The target is a MULE transposase domain-containing protein from Macrosiphini.

Target sequence: MAYTYPWTSAESSMRKARRAHVPVLPETLNALGEMLEEQENLIQCKGHRFFQECIVDGNGQAHVMFACSEVINDVILNEGTELHADATFKVIPSMPKCRQLFIMHIIIQNHSVPICYIIMESKTQNAYLTVLTSFKSIFPNVKPSVIMTDYEVGLKNAFSIVYPDAILVSCWFHYVQASI

Starting binder: MGSFKEFLIEEIMGLTQILQRASEFSSSEELEEAKEEIDEIIDKAEESGKISSEAAEELREHFISALEYYANR

The predicted pose of the binder on its target:
Amino acid sequence: MAYTYPWTSAESSMRKARRAHVPVLPETLNALGEMLEEQENLIQCKGHRFFQECIVDGNGQAHVMFACSEVINDVILNEGTELHADATFKVIPSMPKCRQLFIMHIIIQNHSVPICYIIMESKTQNAYLTVLTSFKSIFPNVKPSVIMTDYEVGLKNAFSIVYPDAILVSCWFHYVQASI
Amino acid sequence: MGSFKEFLIEEIMGLTQILQRASEFSSSEELEEAKEEIDEIIDKAEESGKISSEAAEELREHFISALEYYANR
Repeated sequence: MAYTYPWTSAESSMRKARRAHVPVLPETLNALGEMLEEQENLIQCKGHRFFQECIVDGNGQAHVMFACSEVINDVILNEGTELHADATFKVIPSMPKCRQLFIMHIIIQNHSVPICYIIMESKTQNAYLTVLTSFKSIFPNVKPSVIMTDYEVGLKNAFSIVYPDAILVSCWFHYVQASI
Repeated sequence: MGSFKEFLIEEIMGLTQILQRASEFSSSEELEEAKEEIDEIIDKAEESGKISSEAAEELREHFISALEYYANR
């Protein structure tokens, strides 16, 4: 599967190709979302769309979702799916400006597999409700029976609205992960 | 300033692609090389200031755990 770089690794060839065609970074997440929609082939995971959607919440703030459907399909269970959410990744300010990286994981056979990454402009309950509603719409086969989330009230409330049948468990996500 | 490198997209995509390759590993050497690739991506993100040391440690633990799931399933 060597395309044009017989002496380079797949990673090296991919970096070189992206460097040659990458546009100037926009100032906002909304503008980034528009650019990613127009250039879907720029951001792919084994030929599948990695960028999923730019989502505007009820306060007009934009959020950008990335996920690989193949990874999700590899780890979902017909029953008993356990979802973990981590909203503690601060993003150091750069262009475009954002507030956090929100990551969802599925726990399977005692392993934590990251499945969805959302770059968020804000951390409000409305922002979480909006992005989780979009996630459920895009990946309706993810049907959690248990959701472990951090101490953040707005996130817990959003989960209870979007996945009302799931058992919500509060955890000190950083503390639990450090013991693995 | 006109690249995706400063925005985590390339790091997250690269980490995800390593996980997808892991299902096809046939040796412990491939698993160890993949762990080194994960470490390199996360180390670069931390060194460039894109993530904190705490975030880097958490991401490393998550992706190493996911890699082991793929290698052993």

Every structure and binding outcome here is computed, and none has been measured in an assay.

The first mutant changes alanine 66 to leucine, in the binder's third helix, and predicted binding worsens sharply. Ala66 rests against the target's Val113, whereas with leucine the model finds no dependable way to seat the binder. The likely explanation is that this spot has room only for a small side chain. The starting design remains the current lead.

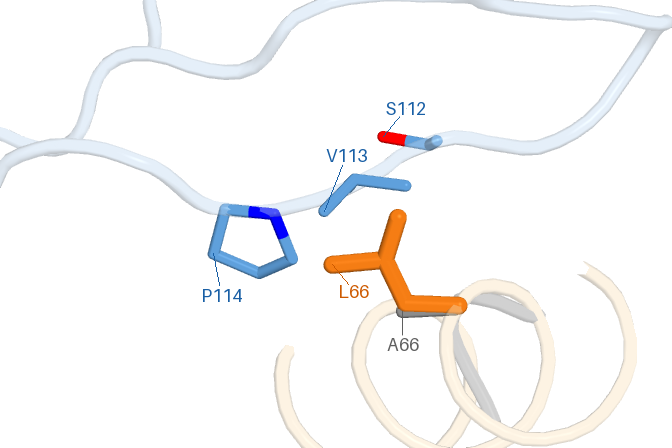
Alanine 66 to leucine, laid onto the earlier design's pose, with the old side chain gray, the new one orange and the target's Ser112, Val113 and Pro114 blue. Only one of the repeated predictions is pictured each time, with dashes for its possible hydrogen bonds; some don't hold up in repeat predictions, and the text doesn't count them.

The effect of phenylalanine 4 to isoleucine, glutamate 10 to leucine and tyrosine 70 to lysine on predicted binding is detrimental. In the first helix, Ile4 only grazes the target's Leu25, which Phe4 lay against, while Leu10 gains contact with the target's Arg18 and Val22. In the third helix, Lys70 trades tyrosine's hydrogen bond and packing with the target's Asp74 for a salt bridge. The binder also moves, and no single replacement can be blamed.

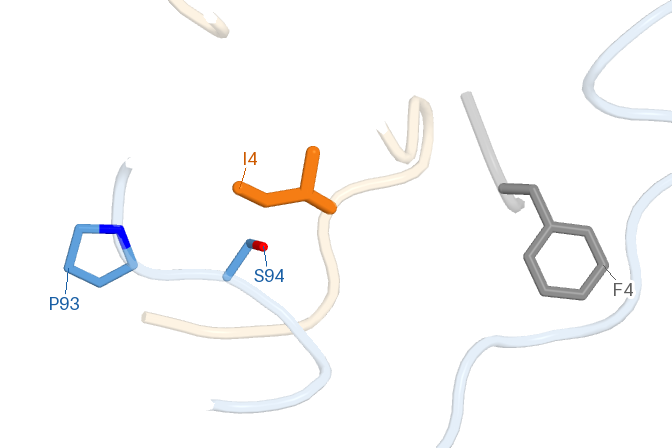
Phenylalanine 4 to isoleucine near the target's Pro93 and Ser94, with the old binder laid onto the new pose.

Per the model, tyrosine 70 to glutamate on its own probably lowers affinity. Glu70 leaves the target's Asp74, as expected of a like charge, and pairs with the target's Lys46. The binder shifts, and its Gln20 loses a backbone hydrogen bond to that lysine. The new salt bridge apparently does not repay what is lost.

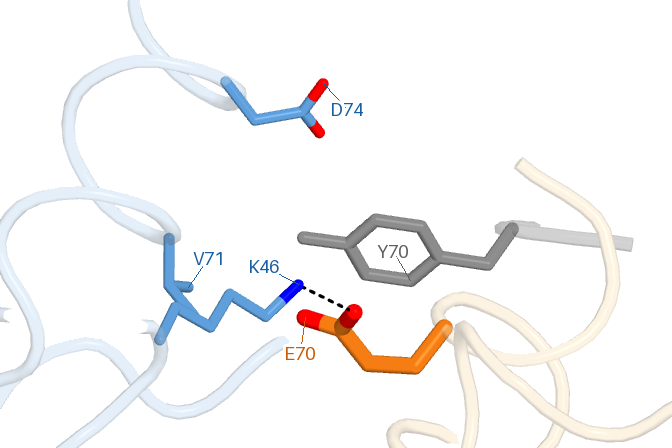
Tyrosine 70 to glutamate, with the target's Lys46, Val71 and Asp74.

Next come serine 3 to valine, isoleucine 12 to leucine, glutamate 58 to histidine and alanine 66 to valine, and modelled binding worsens. Val3 reaches the target's Pro23 and Met35, Leu12 and Val66 keep their predecessors' partners, and His58 removes a like charge near the target's Asp86. However, the binder settles differently, its Ser65 losing a hydrogen bond to the target's Ser112 and its Tyr69 leaving the target's Val75. Crowding at position 66 would fit the leucine result, though this mutant cannot isolate it.

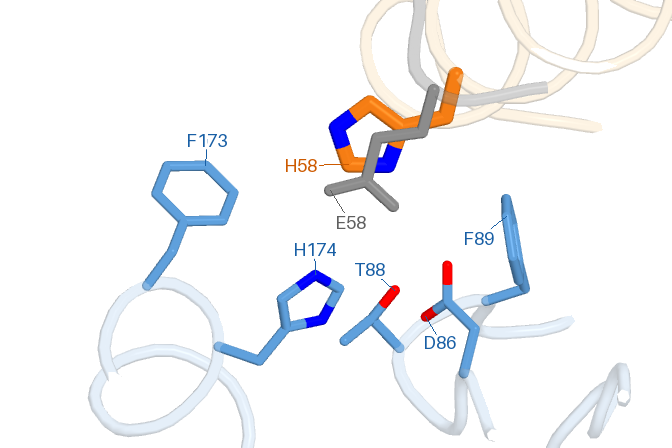
Glutamate 58 to histidine, with the target's Asp86, Thr88, Phe89, Phe173 and His174.

The computed effect of serine 65 to threonine on binding is unfavorable. From the third helix, Ser65 hydrogen-bonds to the target's His111 and to the backbone of its Ser112. Thr65 merely leans on His111, and in the altered pose the binder's His62 also loses its bond to Ser112. Threonine keeps the hydroxyl, but its extra methyl group may spoil the geometry these bonds need.

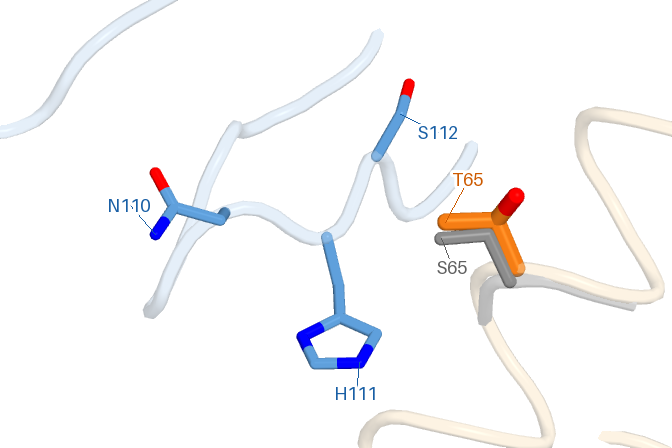
Serine 65 to threonine, with the target's Asn110, His111 and Ser112.

According to the model, glutamate 58 to glutamine probably leaves affinity about unchanged. This third-helix residue keeps its contact with the target's Phe89 and sheds the negative charge near the target's Asp86, so that repulsion seems to cost little. The current lead is still the starting design.

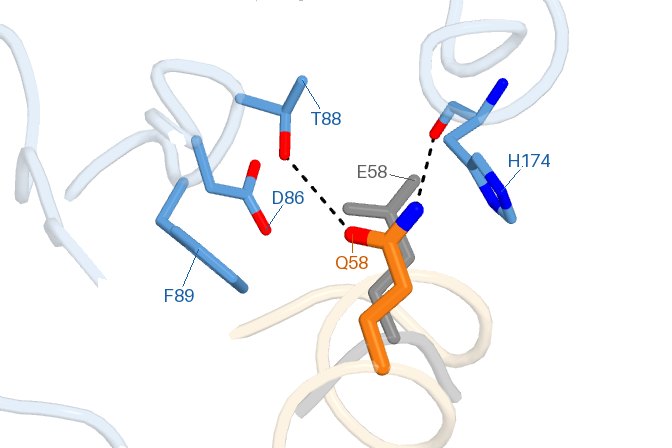
Glutamate 58 to glutamine, with the target's Asp86, Thr88, Phe89 and His174.

With glutamate 10 to phenylalanine, predicted binding improves. Glu10, in the first helix, has no lasting partner, but Phe10 lies against the target's Ile43. Nearby, the binder's Gly2 and Phe7 engage the target's Leu25 and its Phe4 reaches the target's Leu36, although its Gln20 loses a backbone hydrogen bond. Covering a hydrophobic patch with a ring plausibly explains the gain. This mutant becomes the current lead.

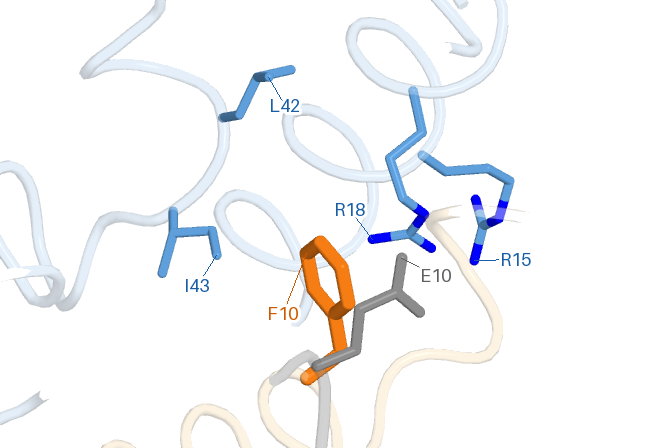
Glutamate 10 to phenylalanine, with the target's Arg15, Arg18, Leu42 and Ile43.

The modelled effect of glycine 2 to serine, methionine 13 to glutamate, glutamine 20 to serine and lysine 50 to asparagine is weaker binding. Ser2 lacks glycine's backbone hydrogen bond with the target's Leu25. Glu13 gains a salt bridge to the target's Arg18 but sets a charge against its nonpolar Ile43 and Phe50. Ser20 bonds to the target's Lys46 instead of its Glu70, and the binder's loop position 50 stays marginal. The binder is also displaced, leaving the cause unresolved.

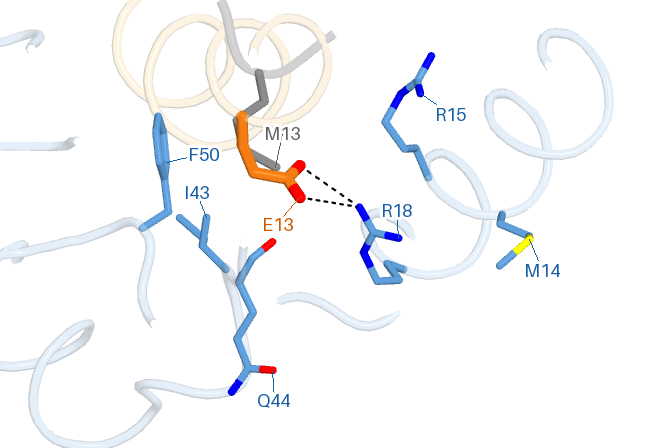
Methionine 13 to glutamate, with the target's Arg18, Ile43, Gln44 and Phe50.

Per the model, methionine 13 to alanine, glutamine 20 to valine and lysine 50 to isoleucine together probably lower affinity. Ala13 keeps the target's Phe50 but no longer reaches its Ile43 or Gln44. Val20 touches the target's Lys46 and cannot form glutamine's hydrogen bond to the target's Glu70, while Ile50 hardly meets the target. As the binder slides, its Gly2 and Phe4 lose contacts too, so the loss belongs to the combination.

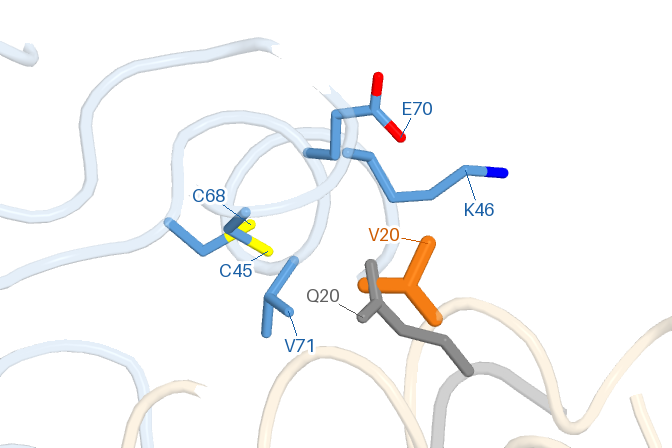
Glutamine 20 to valine, with the target's Cys45, Lys46, Cys68, Glu70 and Val71.

When the replacement is tyrosine 70 to arginine, predicted binding worsens greatly. Arg70 forms a salt bridge with the target's Asp74, which tyrosine both hydrogen-bonded and lay against. Lysine, glutamate and arginine have each appeared here in poorer mutants, suggesting that a neutral ring with a hydroxyl suits the site better than a charge. The contacts do not explain why this drop is so large.

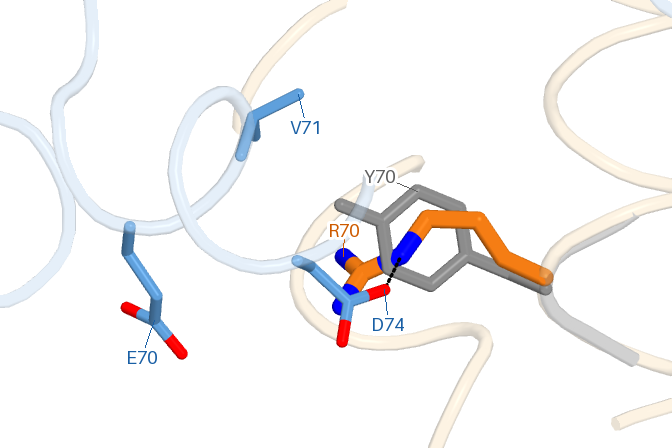
Tyrosine 70 to arginine, with the target's Glu70, Val71 and Asp74.

The effect of leucine 8 to valine, threonine 16 to asparagine, glutamine 17 to glutamate and glutamine 20 to valine, all in the first helix, on predicted binding is favorable. The binder repositions, and Val8 sits among the target's hydrophobic Phe66, Leu101 and Ile119, where Leu8 met its Val91. Asn16 keeps the target's Cys68, adds its Phe50 and hydrogen-bonds to its Tyr117. Glu17, in place of a barely engaged glutamine, pairs with the target's Arg18 despite lying near its Glu11, and Val20 rests on the target's Glu70. Val20 also appeared in a poorer mutant, a reminder that the credit belongs to the set. All four carry forward into the current lead.

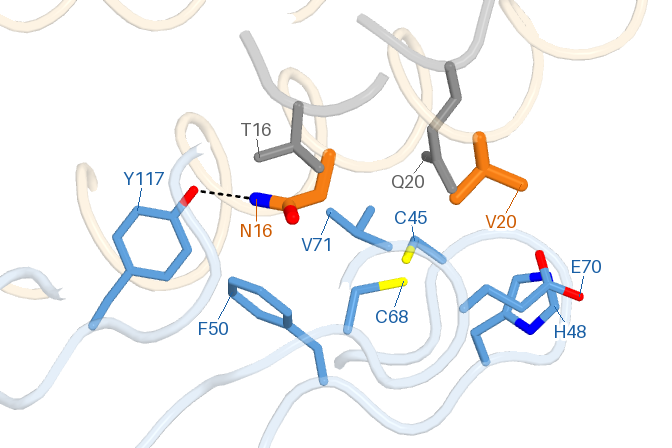
Threonine 16 to asparagine and glutamine 20 to valine, with the target's Cys45, Phe50, Cys68, Glu70 and Tyr117.

In the model, methionine 13 to alanine alone probably does not alter affinity much. Ala13 again keeps the target's Phe50 and gives up its Ile43 and Gln44, and the binder moves. Methionine's reach therefore seems dispensable in this background. The current lead keeps Met13.

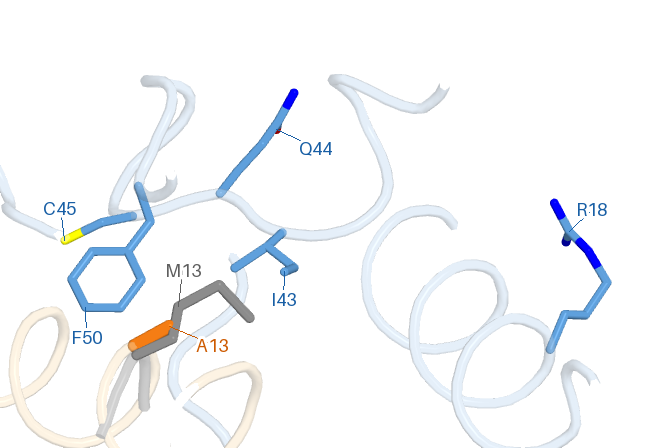
Methionine 13 to alanine, with the target's Ile43, Gln44 and Phe50.

The next mutant combines phenylalanine 4 to asparagine, glutamate 29 to isoleucine, isoleucine 41 to threonine and arginine 73 to leucine, and computed binding worsens. Small, polar Asn4 abandons the target's Val91 and Leu101, and the binder's Val8 also slips from the target's Phe66 and Leu101. In the second helix, position 29 has no stable partner either way, and Thr41 loses the target's Arg15. At the binder's tail, Leu73 forfeits the salt bridge to the target's Asp74. Any of these losses could contribute.

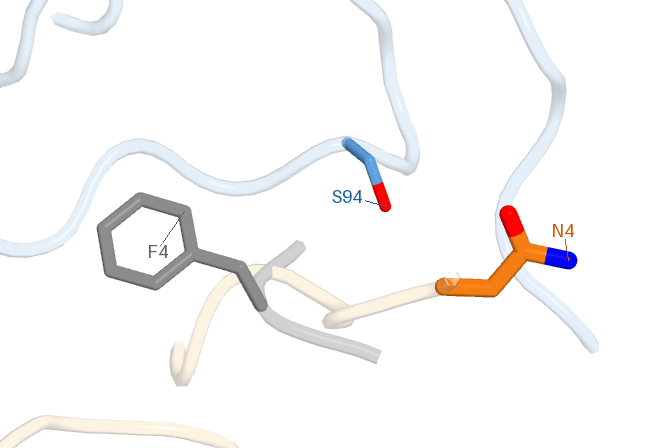
Phenylalanine 4 to asparagine near the target's Ser94, with the old binder laid onto the new pose.

The predicted effect of isoleucine 9 to valine, glycine 14 to arginine and arginine 21 to glutamate, again all in the first helix, is stronger binding. Val9 keeps the target's Leu25, Ile43 and Phe66, dropping only its Leu32. Arg14 takes over the salt bridge that Arg21 made with the target's Glu11, though it lies near the target's Arg15, and Glu21 pairs with the target's Lys46. Better-matched charges may be responsible, as may removing a helix-destabilizing glycine, but neither is tested separately. This mutant becomes the current lead.

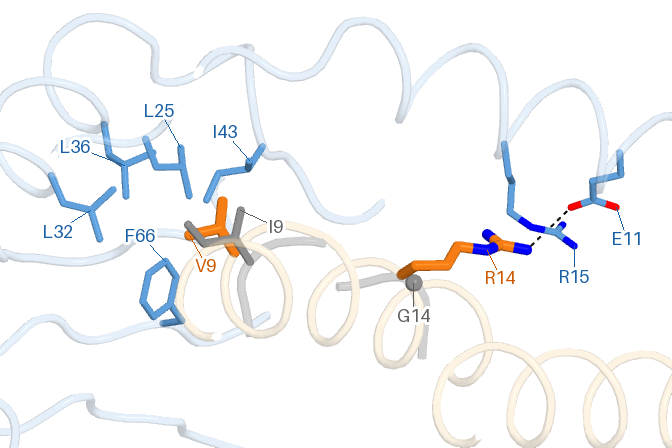
Isoleucine 9 to valine and glycine 14 to arginine, with the target's Glu11, Arg15, Leu25, Ile43 and Phe66.

Per the model, glycine 2 to alanine, phenylalanine 4 to histidine and glutamate 37 to aspartate probably reduce affinity. Position 2 is unengaged before and after. His4 holds none of phenylalanine's contacts with the target's Phe89, Ile92 and Leu101, and the binder's Val8 leaves its hydrophobic patch as the pose changes. In the second helix, the shorter Asp37 loses the salt bridge to the target's Arg15. The pattern resembles the Asn4 mutant, hinting that Phe4 anchors this end of the binder.

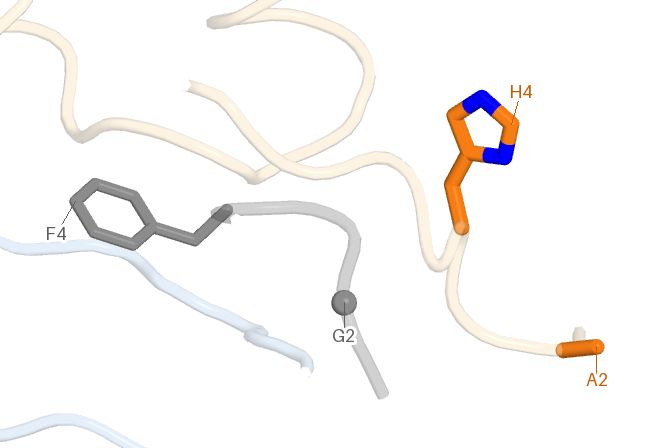
Phenylalanine 4 to histidine and glycine 2 to alanine, with the old binder laid onto the new pose and no target residue close enough to draw.

With lysine 5 to leucine, methionine 13 to alanine and leucine 59 to phenylalanine, predicted binding holds about level. Leu5 adds the target's Leu32 to its Leu25 and Met95, and Phe59 adds the target's Ile103 to its Phe89. Meanwhile Ala13 retains only the target's Phe50, and the binder's Glu21 loses its salt bridge. Gains and losses may cancel, and the current lead is unchanged.

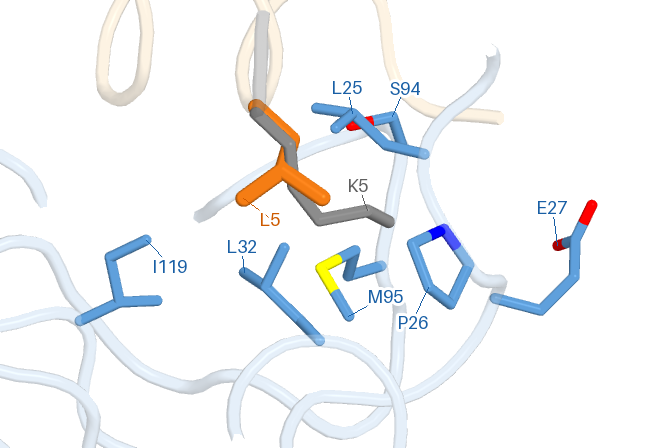
Lysine 5 to leucine, with the target's Leu25, Leu32, Met95 and Ile119.

The best design overall carries Val8, Val9, Phe10, Arg14, Asn16, Glu17, Val20 and Glu21. It is predicted to bind far better than the starting design, with a confidently modelled interface.

Final binder: MGSFKEFVVFEIMRLNEILVEASEFSSSEELEEAKEEIDEIIDKAEESGKISSEAAEELREHFISALEYYANR

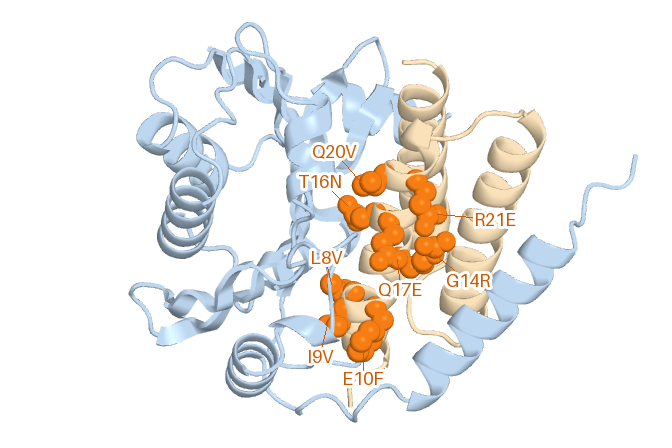
The final complex, with the target pale blue, the binder pale orange and the side chains that differ from the start as orange spheres.

For this target, the predictions favor a binder whose first and third helices carry most of the interface. The first helix needs a hydrophobic face, with Phe4, Val8, Val9, Phe10 and Ile12 covering the target's Leu25, Ile43, Phe50, Phe66 and Leu101. Phe10 is the only replacement that improves predicted binding when tried alone. Polar partners around that face are favored as parts of combinations: the binder's Asn16 for the target's Tyr117, Arg14 for its Glu11, and Glu21 for its Lys46.

In the third helix, the predictions favor keeping serine at 65 to hydrogen-bond with the target's His111, alanine at 66 against its Val113, and tyrosine at 70 beside its Asp74. The binder's Leu59, His62, Phe63, Tyr69 and Arg73 complete this surface, while position 13 tolerates alanine and position 58 glutamine. The changes to avoid are bulk at 66, branching at 65, a charge at 70 even when it forms a salt bridge, and probably the loss of phenylalanine at 4.